The target is the ribosome maturation factor RimM from Chloroflexota, with the sequence: MTNEKKQGSPKGESIYLAVGFLRRPHGVMGEIIMDLHTDFPERLKPGRKLYLGPQHEAFTLGSVRNHGNGMLIKIRGCDTPESVGKYRNTWVYTKSTEVPALPEGQVYKYELIGLNVIDDSGNELGSVTEIIETGANDVYVVRADKKEILLPAIPDVILKVDMKKKLITVHLIDGL

The starting design is a 63-residue minibinder: MSELERRNRRRFEQLRRLLPRDARWRVSEDAMSAVAEYPDHVIEFRFDRATGRLVARPYRPRR

Modelled complex:
Amino acid sequence: MTNEKKQGSPKGESIYLAVGFLRRPHGVMGEIIMDLHTDFPERLKPGRKLYLGPQHEAFTLGSVRNHGNGMLIKIRGCDTPESVGKYRNTWVYTKSTEVPALPEGQVYKYELIGLNVIDDSGNELGSVTEIIETGANDVYVVRADKKEILLPAIPDVILKVDMKKKLITVHLIDGL
Amino acid sequence: MSELERRNRRRFEQLRRLLPRDARWRVSEDAMSAVAEYPDHVIEFRFDRATGRLVARPYRPRR
Repeated sequence: MTNEKKQGSPKGESIYLAVGFLRRPHGVMGEIIMDLHTDFPERLKPGRKLYLGPQHEAFTLGSVRNHGNGMLIKIRGCDTPESVGKYRNTWVYTKSTEVPALPEGQVYKYELIGLNVIDDSGNELGSVTEIIETGANDVYVVRADKKEILLPAIPDVILKVDMKKKLITVHLIDGL
Repeated sequence: MSELERRNRRRFEQLRRLLPRDARWRVSEDAMSAVAEYPDHVIEFRFDRATGRLVARPYRPRR
């Protein structure tokens, strides 16, 4: 194939998935407060390899413990507030290839990106380009050429998700 | 304003129309973040510079 820099194949391509957002150092031992941005906080265990910031700098998770609605974490090698302070306001990621498979019938939200979208009359609306998680219900961004539609991910709107066909069937309600 | 700022402001306006209308909205000057203040909670929106993804953080302020 090509002489371009190796990218992952479409099937094996890895992406970085946000799992937390680092707030500020806490205490004197190098702990930092992390807001949770994962549906699977139980997977954040000591020894886990995760990734920091826009450069996706790899790090090893040290200790973790609950703190309010989030966690206090340690980054191995950062044992003082000064050593960890540079990471405030930094996203923490996992790689998609390093997450466990979900049980049959379940999919990760990132797997919905790229699926084709049709309405219940069969009209093509485009494909999912983004999912916005608002805390109540998700919003799917569906795009075709210059057109863009935002759909609330609620049962009255999202009728079927077929991963075999890579197809989402929706019902367009009035005012959309 | 820049093309990025214009795109981000359009996304916030789309969300404003889709979400419940009783919020007060504030958009940052660089359009990288916005806040929707509801009577009982707040939603903080932020574009992630690394991925371009918009992330929302709902929370209840202390009373």

The site lies on target strands and an adjoining loop. The binder's first helix covers a hydrophobic patch of target residues I132, V139, V141 and L150, bordered by the acidic E130 and E148. The binder's fourth strand meets target E130, I132, W91 and the loop at T134 and G135.

All structures here are modeled, so every effect on binding is a prediction rather than a measurement. Each variant carries binder mutations made in the best design so far, called the reference.

## Variant 1: position 11

The predicted binding call for R11->E is a loss. Binder R11, on the first helix, forms salt bridges with target E130 and E148 and rests against V141, whereas the variant has no reliable placement. Reversing the charge probably turns attraction to these acids into repulsion.

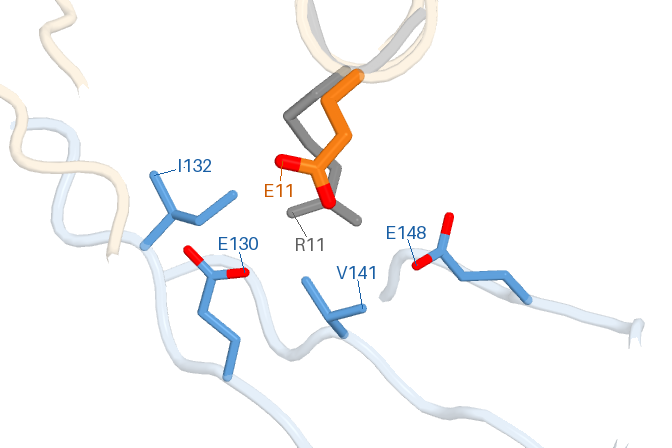
R11->E laid onto the reference pose, with the old side chain gray, the new one orange, and target E130, I132, V141 and E148 blue. These views use one predicted model apiece and draw its polar contacts as dashes; only those that persist from model to model count as bonds in the text.

## Variant 2: positions 15, 48, 50 and 56

The L15->F + D48->Y + A50->V + A56->L variant is predicted to bind more weakly than the reference. Originally, binder L15 touches target I132, D48 meets target W91 and hydrogen-bonds to Y93, and binder A50 and A56 touch target P54 and T134, respectively. The new binding mode is uncertain. Every replacement is larger, so crowding is plausible, but no single mutation can be blamed.

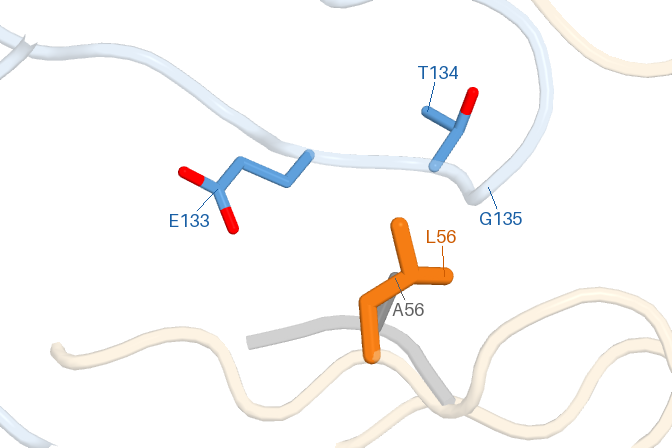
A56->L laid onto the reference pose, beside target E133, T134 and G135.

## Variant 3: position 56

With A56->E, the binder's modeled hold loosens. The methyl group of A56, on the fourth strand, lies against target T134, and with glutamate no clear pose emerges. The longer side chain may not fit, and its charge may be unwelcome near target E133.

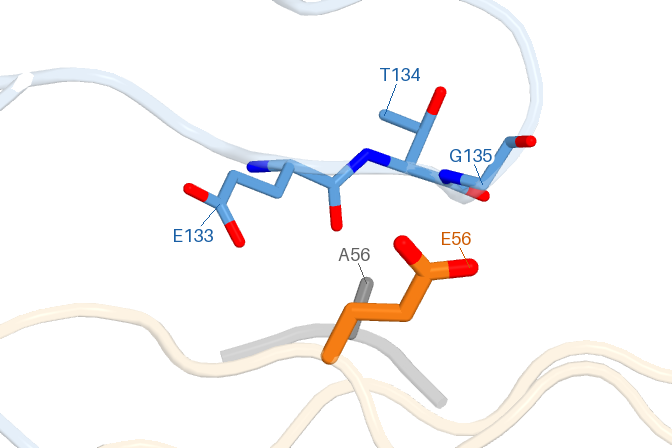
A56->E superimposed on the reference pose, with target E133, T134 and G135.

## Variant 4: positions 18, 19, 48 and 55

Judged against the reference, L18->E + L19->I + D48->A + V55->Y has a looser predicted hold. In the reference, binder L18 covers target V139 and L150, while binder L19 grazes target T134. Binder D48 and V55 both meet target W91. The variant cannot be placed with confidence. A charge on the hydrophobic patch could contribute, as could losing the hydrogen bond to target Y93.

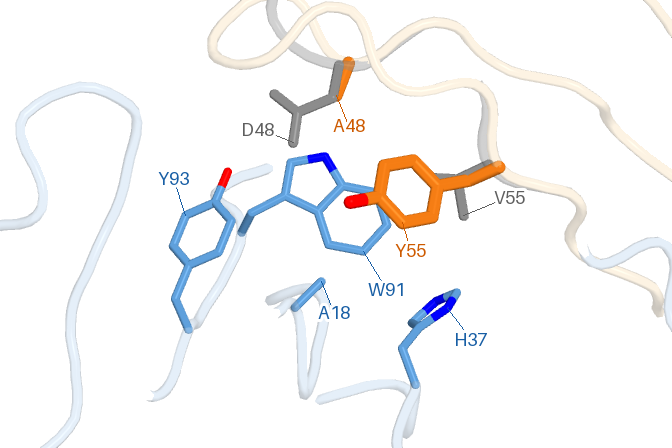
V55->Y + D48->A laid onto the reference pose, with target A18, H37, W91 and Y93.

## Variant 5: positions 14, 15, 53 and 54

The computed call for Q14->K + L15->M + R53->F + L54->A is a loss. Binder Q14 originally hydrogen-bonds to target E148, binder L15 and L54 share target I132, and binder R53 is peripheral. The variant's contacts are unresolved. Alanine could keep the backbone hydrogen bond from position 54 to target E130 but would offer less packing surface, one possible cause among several.

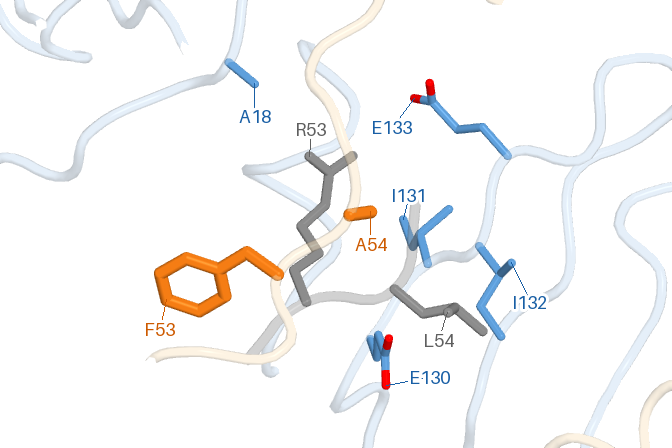
R53->F + L54->A laid onto the reference pose, with target A18 and E130 through E133.

## Variant 6: position 56

Built from the reference, still the starting design, the A56->H variant is expected to be the weaker binder. No dependable arrangement replaces the alanine's contact with target T134. Histidine and glutamate each lose alone, and leucine loses in combination, which suggests that space is limited here whatever the chemistry.

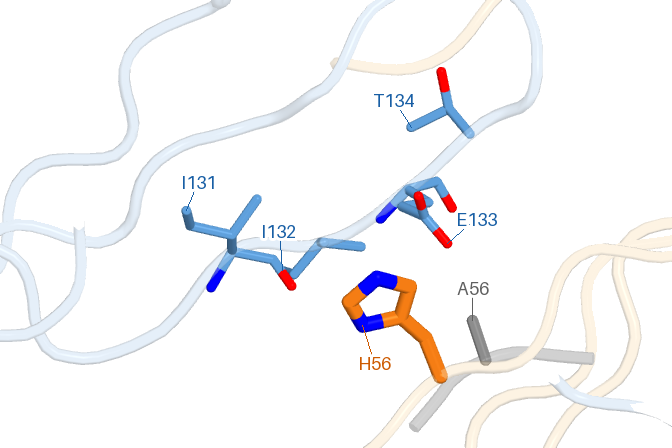
A56->H with target I131, I132, E133 and T134.

## Variant 7: position 14

With Q14->L, the predicted hold tightens greatly. The glutamine, on the first helix, hydrogen-bonds to target E148 and touches L150. Leucine gives up that bond and lies against both residues. Binder R11 also gains packing against the same pair, although binder R7 comes near the like-charged target R143.

A nonpolar side chain probably suits target L150 and the aliphatic part of E148. A surface hydrogen bond, by contrast, competes with water and may be worth little. This variant becomes the reference.

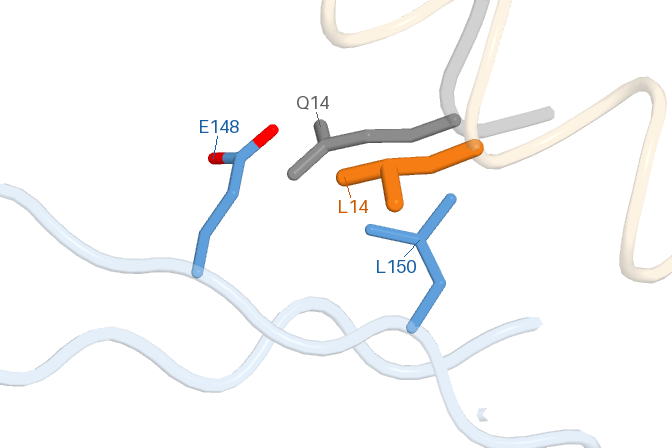
Q14->L with target E148 and L150.

## Variant 8: position 57

Against the new reference, the R57->L variant's modeled hold is far looser. Binder R57, on the fourth strand, sits near the like-charged target R23, and leucine trades this for contact with target F21 and W91. That exchange looks favorable and does not explain the result. The cost may lie elsewhere: binder R11 loses its packing against target V141 and L150, although binder L19 gains target T134.

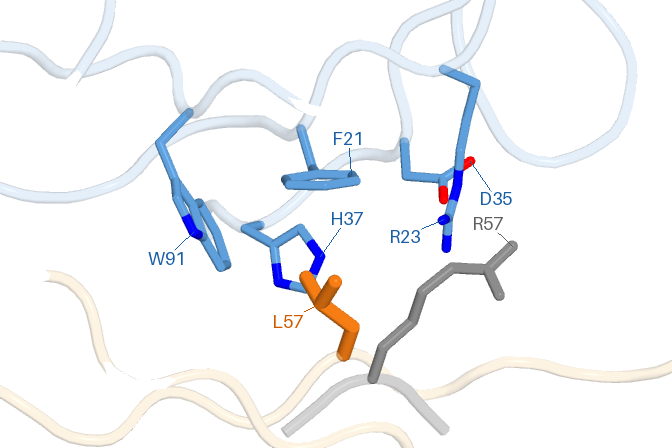
R57->L with target F21, R23, D35, H37 and W91.

## Variant 9: positions 7, 15, 55 and 60

The predicted call for R7->K + L15->Q + V55->N + R60->A is a large loss. In the reference, binder L15 contacts target I132 and L150, and binder V55 contacts target W91. Binder R7 lies near target R143, while binder R60 has no lasting partner. The variant finds no convincing pose, plausibly because two hydrophobic contact residues become polar amides.

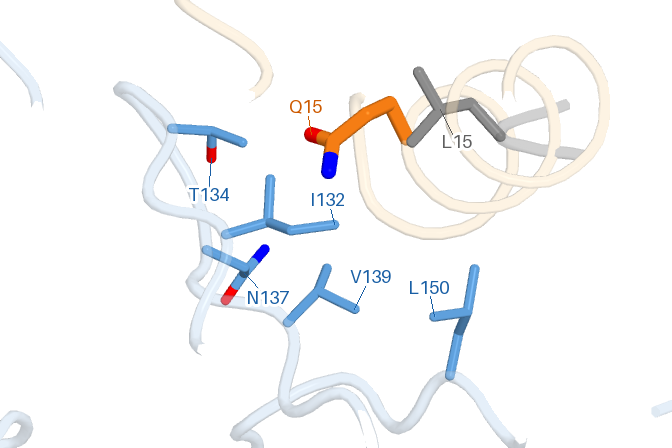
L15->Q with target I132, T134, N137, V139 and L150.

## Variant 10: positions 11, 14, 46 and 54

The R11->Y + L14->F + R46->K + L54->M variant is computed to be weaker than the reference. In a shifted pose, binder Y11 lies across the hydrophobic patch and hydrogen-bonds to target R143 and E148, replacing the arginine's salt bridges. Binder F14 touches target V139 and L150, binder M54 keeps the leucine's contacts, and binder K46 approaches the like-charged target R23.

Binder R7 and R10 take over the salt bridges to target E130 and E148. However, binder L15 loses target L150, and binder L18 loses both target V139 and L150. The aromatic rings may gain their contacts by displacing the rest of the helix.

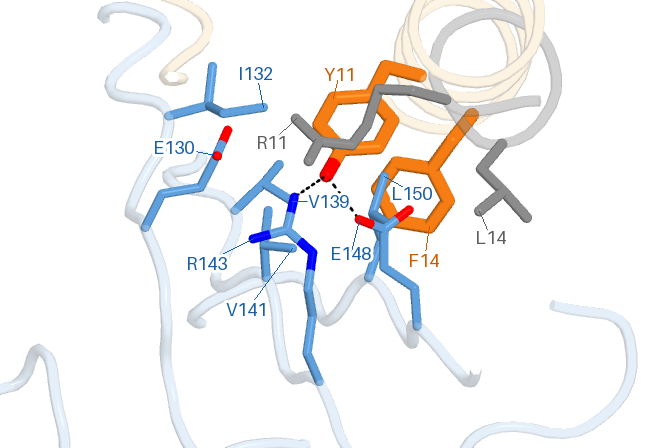
R11->Y + L14->F with target E130, I132, V139, V141, R143, E148 and L150.

## Variant 11: positions 7, 11, 50 and 53

With R7->Y + R11->Y + A50->R + R53->N, the expected hold loosens sharply. Three arginines are removed, including binder R11, which bridges target E130 and E148, and binder R53, which leans on target E130. The added arginine occupies a loop position that only brushes target P54. No trustworthy pose results, perhaps because too little positive charge faces the acidic border.

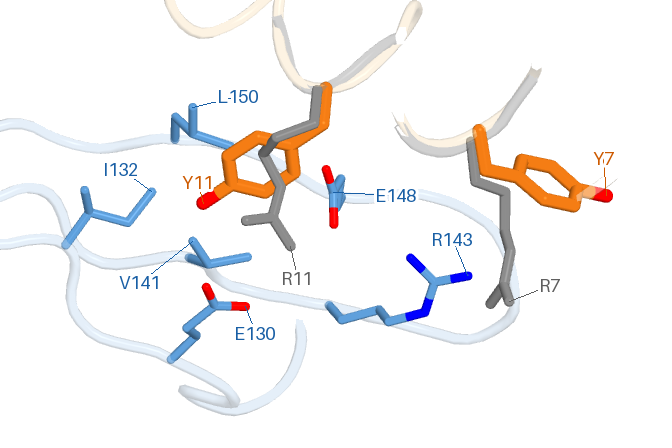
R11->Y + R7->Y laid onto the reference pose, with target E130, I132, V141, R143, E148 and L150.

## Variant 12: positions 11, 15, 50 and 53

Compared with the reference, R11->E + L15->I + A50->F + R53->L has a far looser predicted hold. The salt bridges of binder R11 can no longer form, and the residue facing target I132 and L150 changes shape. The new contacts are uncertain. The charge reversal is a likely contributor, since it also loses alone.

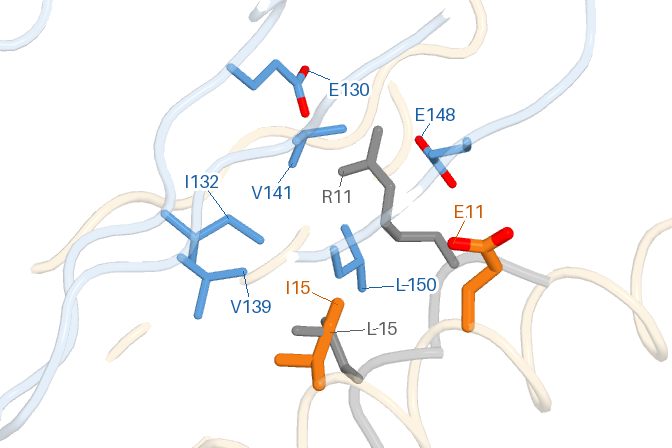
R11->E + L15->I with target E130, I132, V139, V141, E148 and L150.

## Variant 13: positions 18, 46, 50 and 59

The computed call for L18->A + R46->E + A50->V + Y59->F is a gain. Binder L18 touches target V139, L150 and P152. Alanine keeps the first two and adds a backbone hydrogen bond to target N137. Binder L19 settles against target T134 and V139, binder A56 gains contact with target T134, and binder R7 is no longer near target R143.

The smaller residue may let the end of the helix sit closer. Binder E46, V50 and F59 make no persistent target contact, but indirect effects cannot be excluded. All four mutations pass into the new reference.

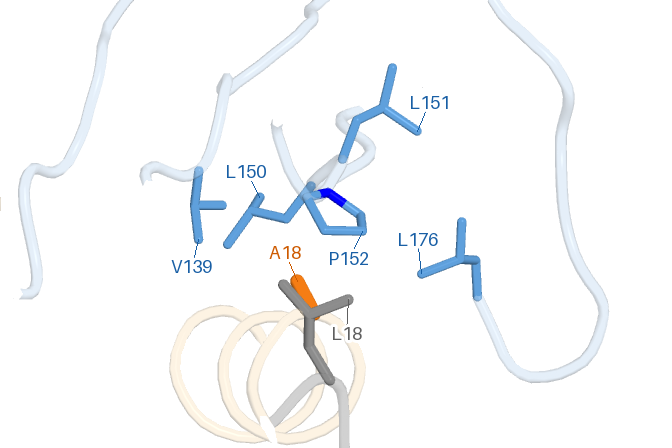
L18->A with target V139, L150, L151, P152 and L176.

## Variant 14: position 15

Built from this reference, the L15->N variant is predicted to be much the weaker binder. L15 reaches from the helix to target V139 and L150, and with asparagine the pose is ill defined. A short polar amide probably matches this patch poorly, and asparagine also tends to destabilize helices.

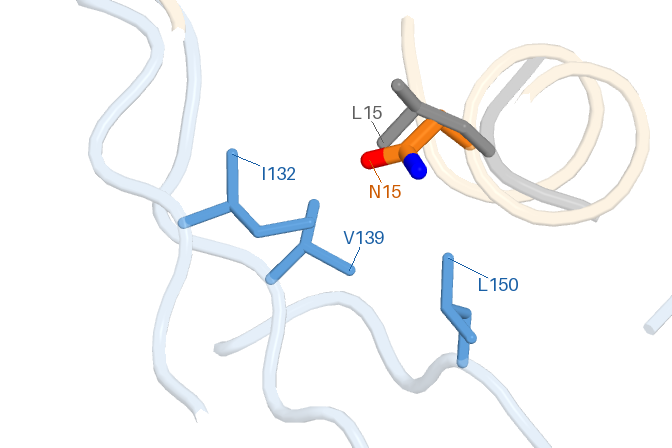
L15->N laid onto the reference pose, with target I132, V139 and L150.

## Variant 15: positions 14, 18, 32 and 58

With L14->Q + A18->L + M32->G + P58->E, the modeled hold loosens greatly. Two mutations restore starting residues opposite target L150. Another removes binder P58 from target T134 and G135, while binder M32 has no stable target contact. The variant cannot be reliably positioned. Undoing Q14->L probably matters, though the effects are not separated.

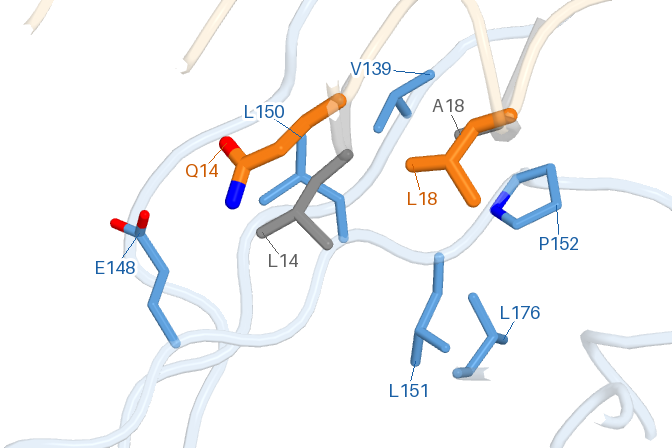
A18->L + L14->Q with target V139, E148, L150, L151, P152 and L176.

## Variant 16: position 43

Judged against the reference, the I43->S variant's predicted hold is far looser. Binder I43, on the third strand, only skims target T134 and A136, and serine makes no lasting contact. Yet binder A56 and P58 both lose their contacts with the target loop. The isoleucine may therefore support the sheet that presents them.

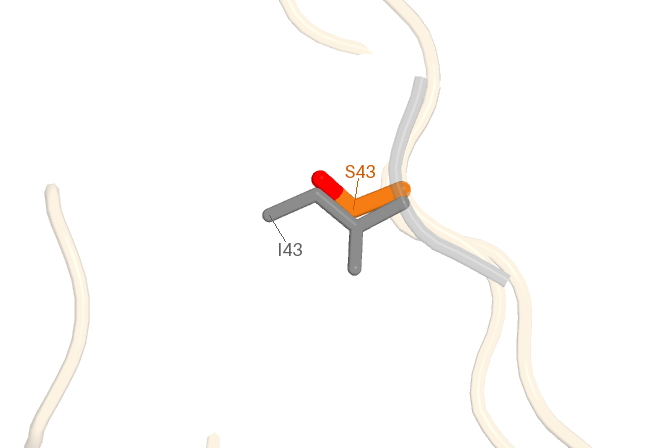
I43->S, with the old binder laid onto the new pose and no target residue close enough to draw.

## The resulting design

The best design is variant 13, carrying Q14->L + L18->A + R46->E + A50->V + Y59->F. It is predicted to bind far better than the starting design, with a confidently modeled interface.

Its sequence is: MSELERRNRRRFELLRRALPRDARWRVSEDAMSAVAEYPDHVIEFEFDRVTGRLVARPFRPRR

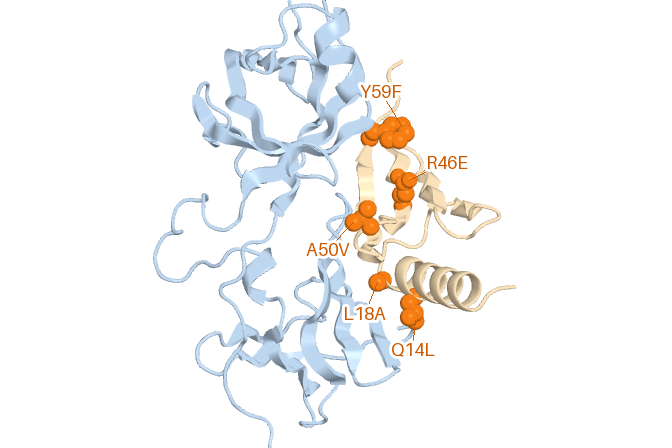
The final complex, with the target pale blue, the binder pale orange, and side chains that differ from the start as orange spheres.

On the binder's first helix, the predictions favor arginine at 11 to pair with target E130 and E148, and leucines at 14 and 15 to cover the patch around target L150. Alanine at 18, with its backbone bond to target N137, is supported only as part of a combination.

On the binder's fourth strand, the favored design keeps L54 against target E130 and I132, V55 against target W91, and a small A56 and P58 against the target loop. Binder R57 is preferred to leucine despite its like-charged neighbor, and hydrophobic I43, on the third strand, is preferred to serine despite little direct contact.

The predictions argue against an acid at binder position 11, a polar amide at 14 or 15, and added bulk at 56. Overall, they favor aliphatic side chains over the hydrophobic patch, positive charge at its acidic border, and a close-fitting strand beside the loop.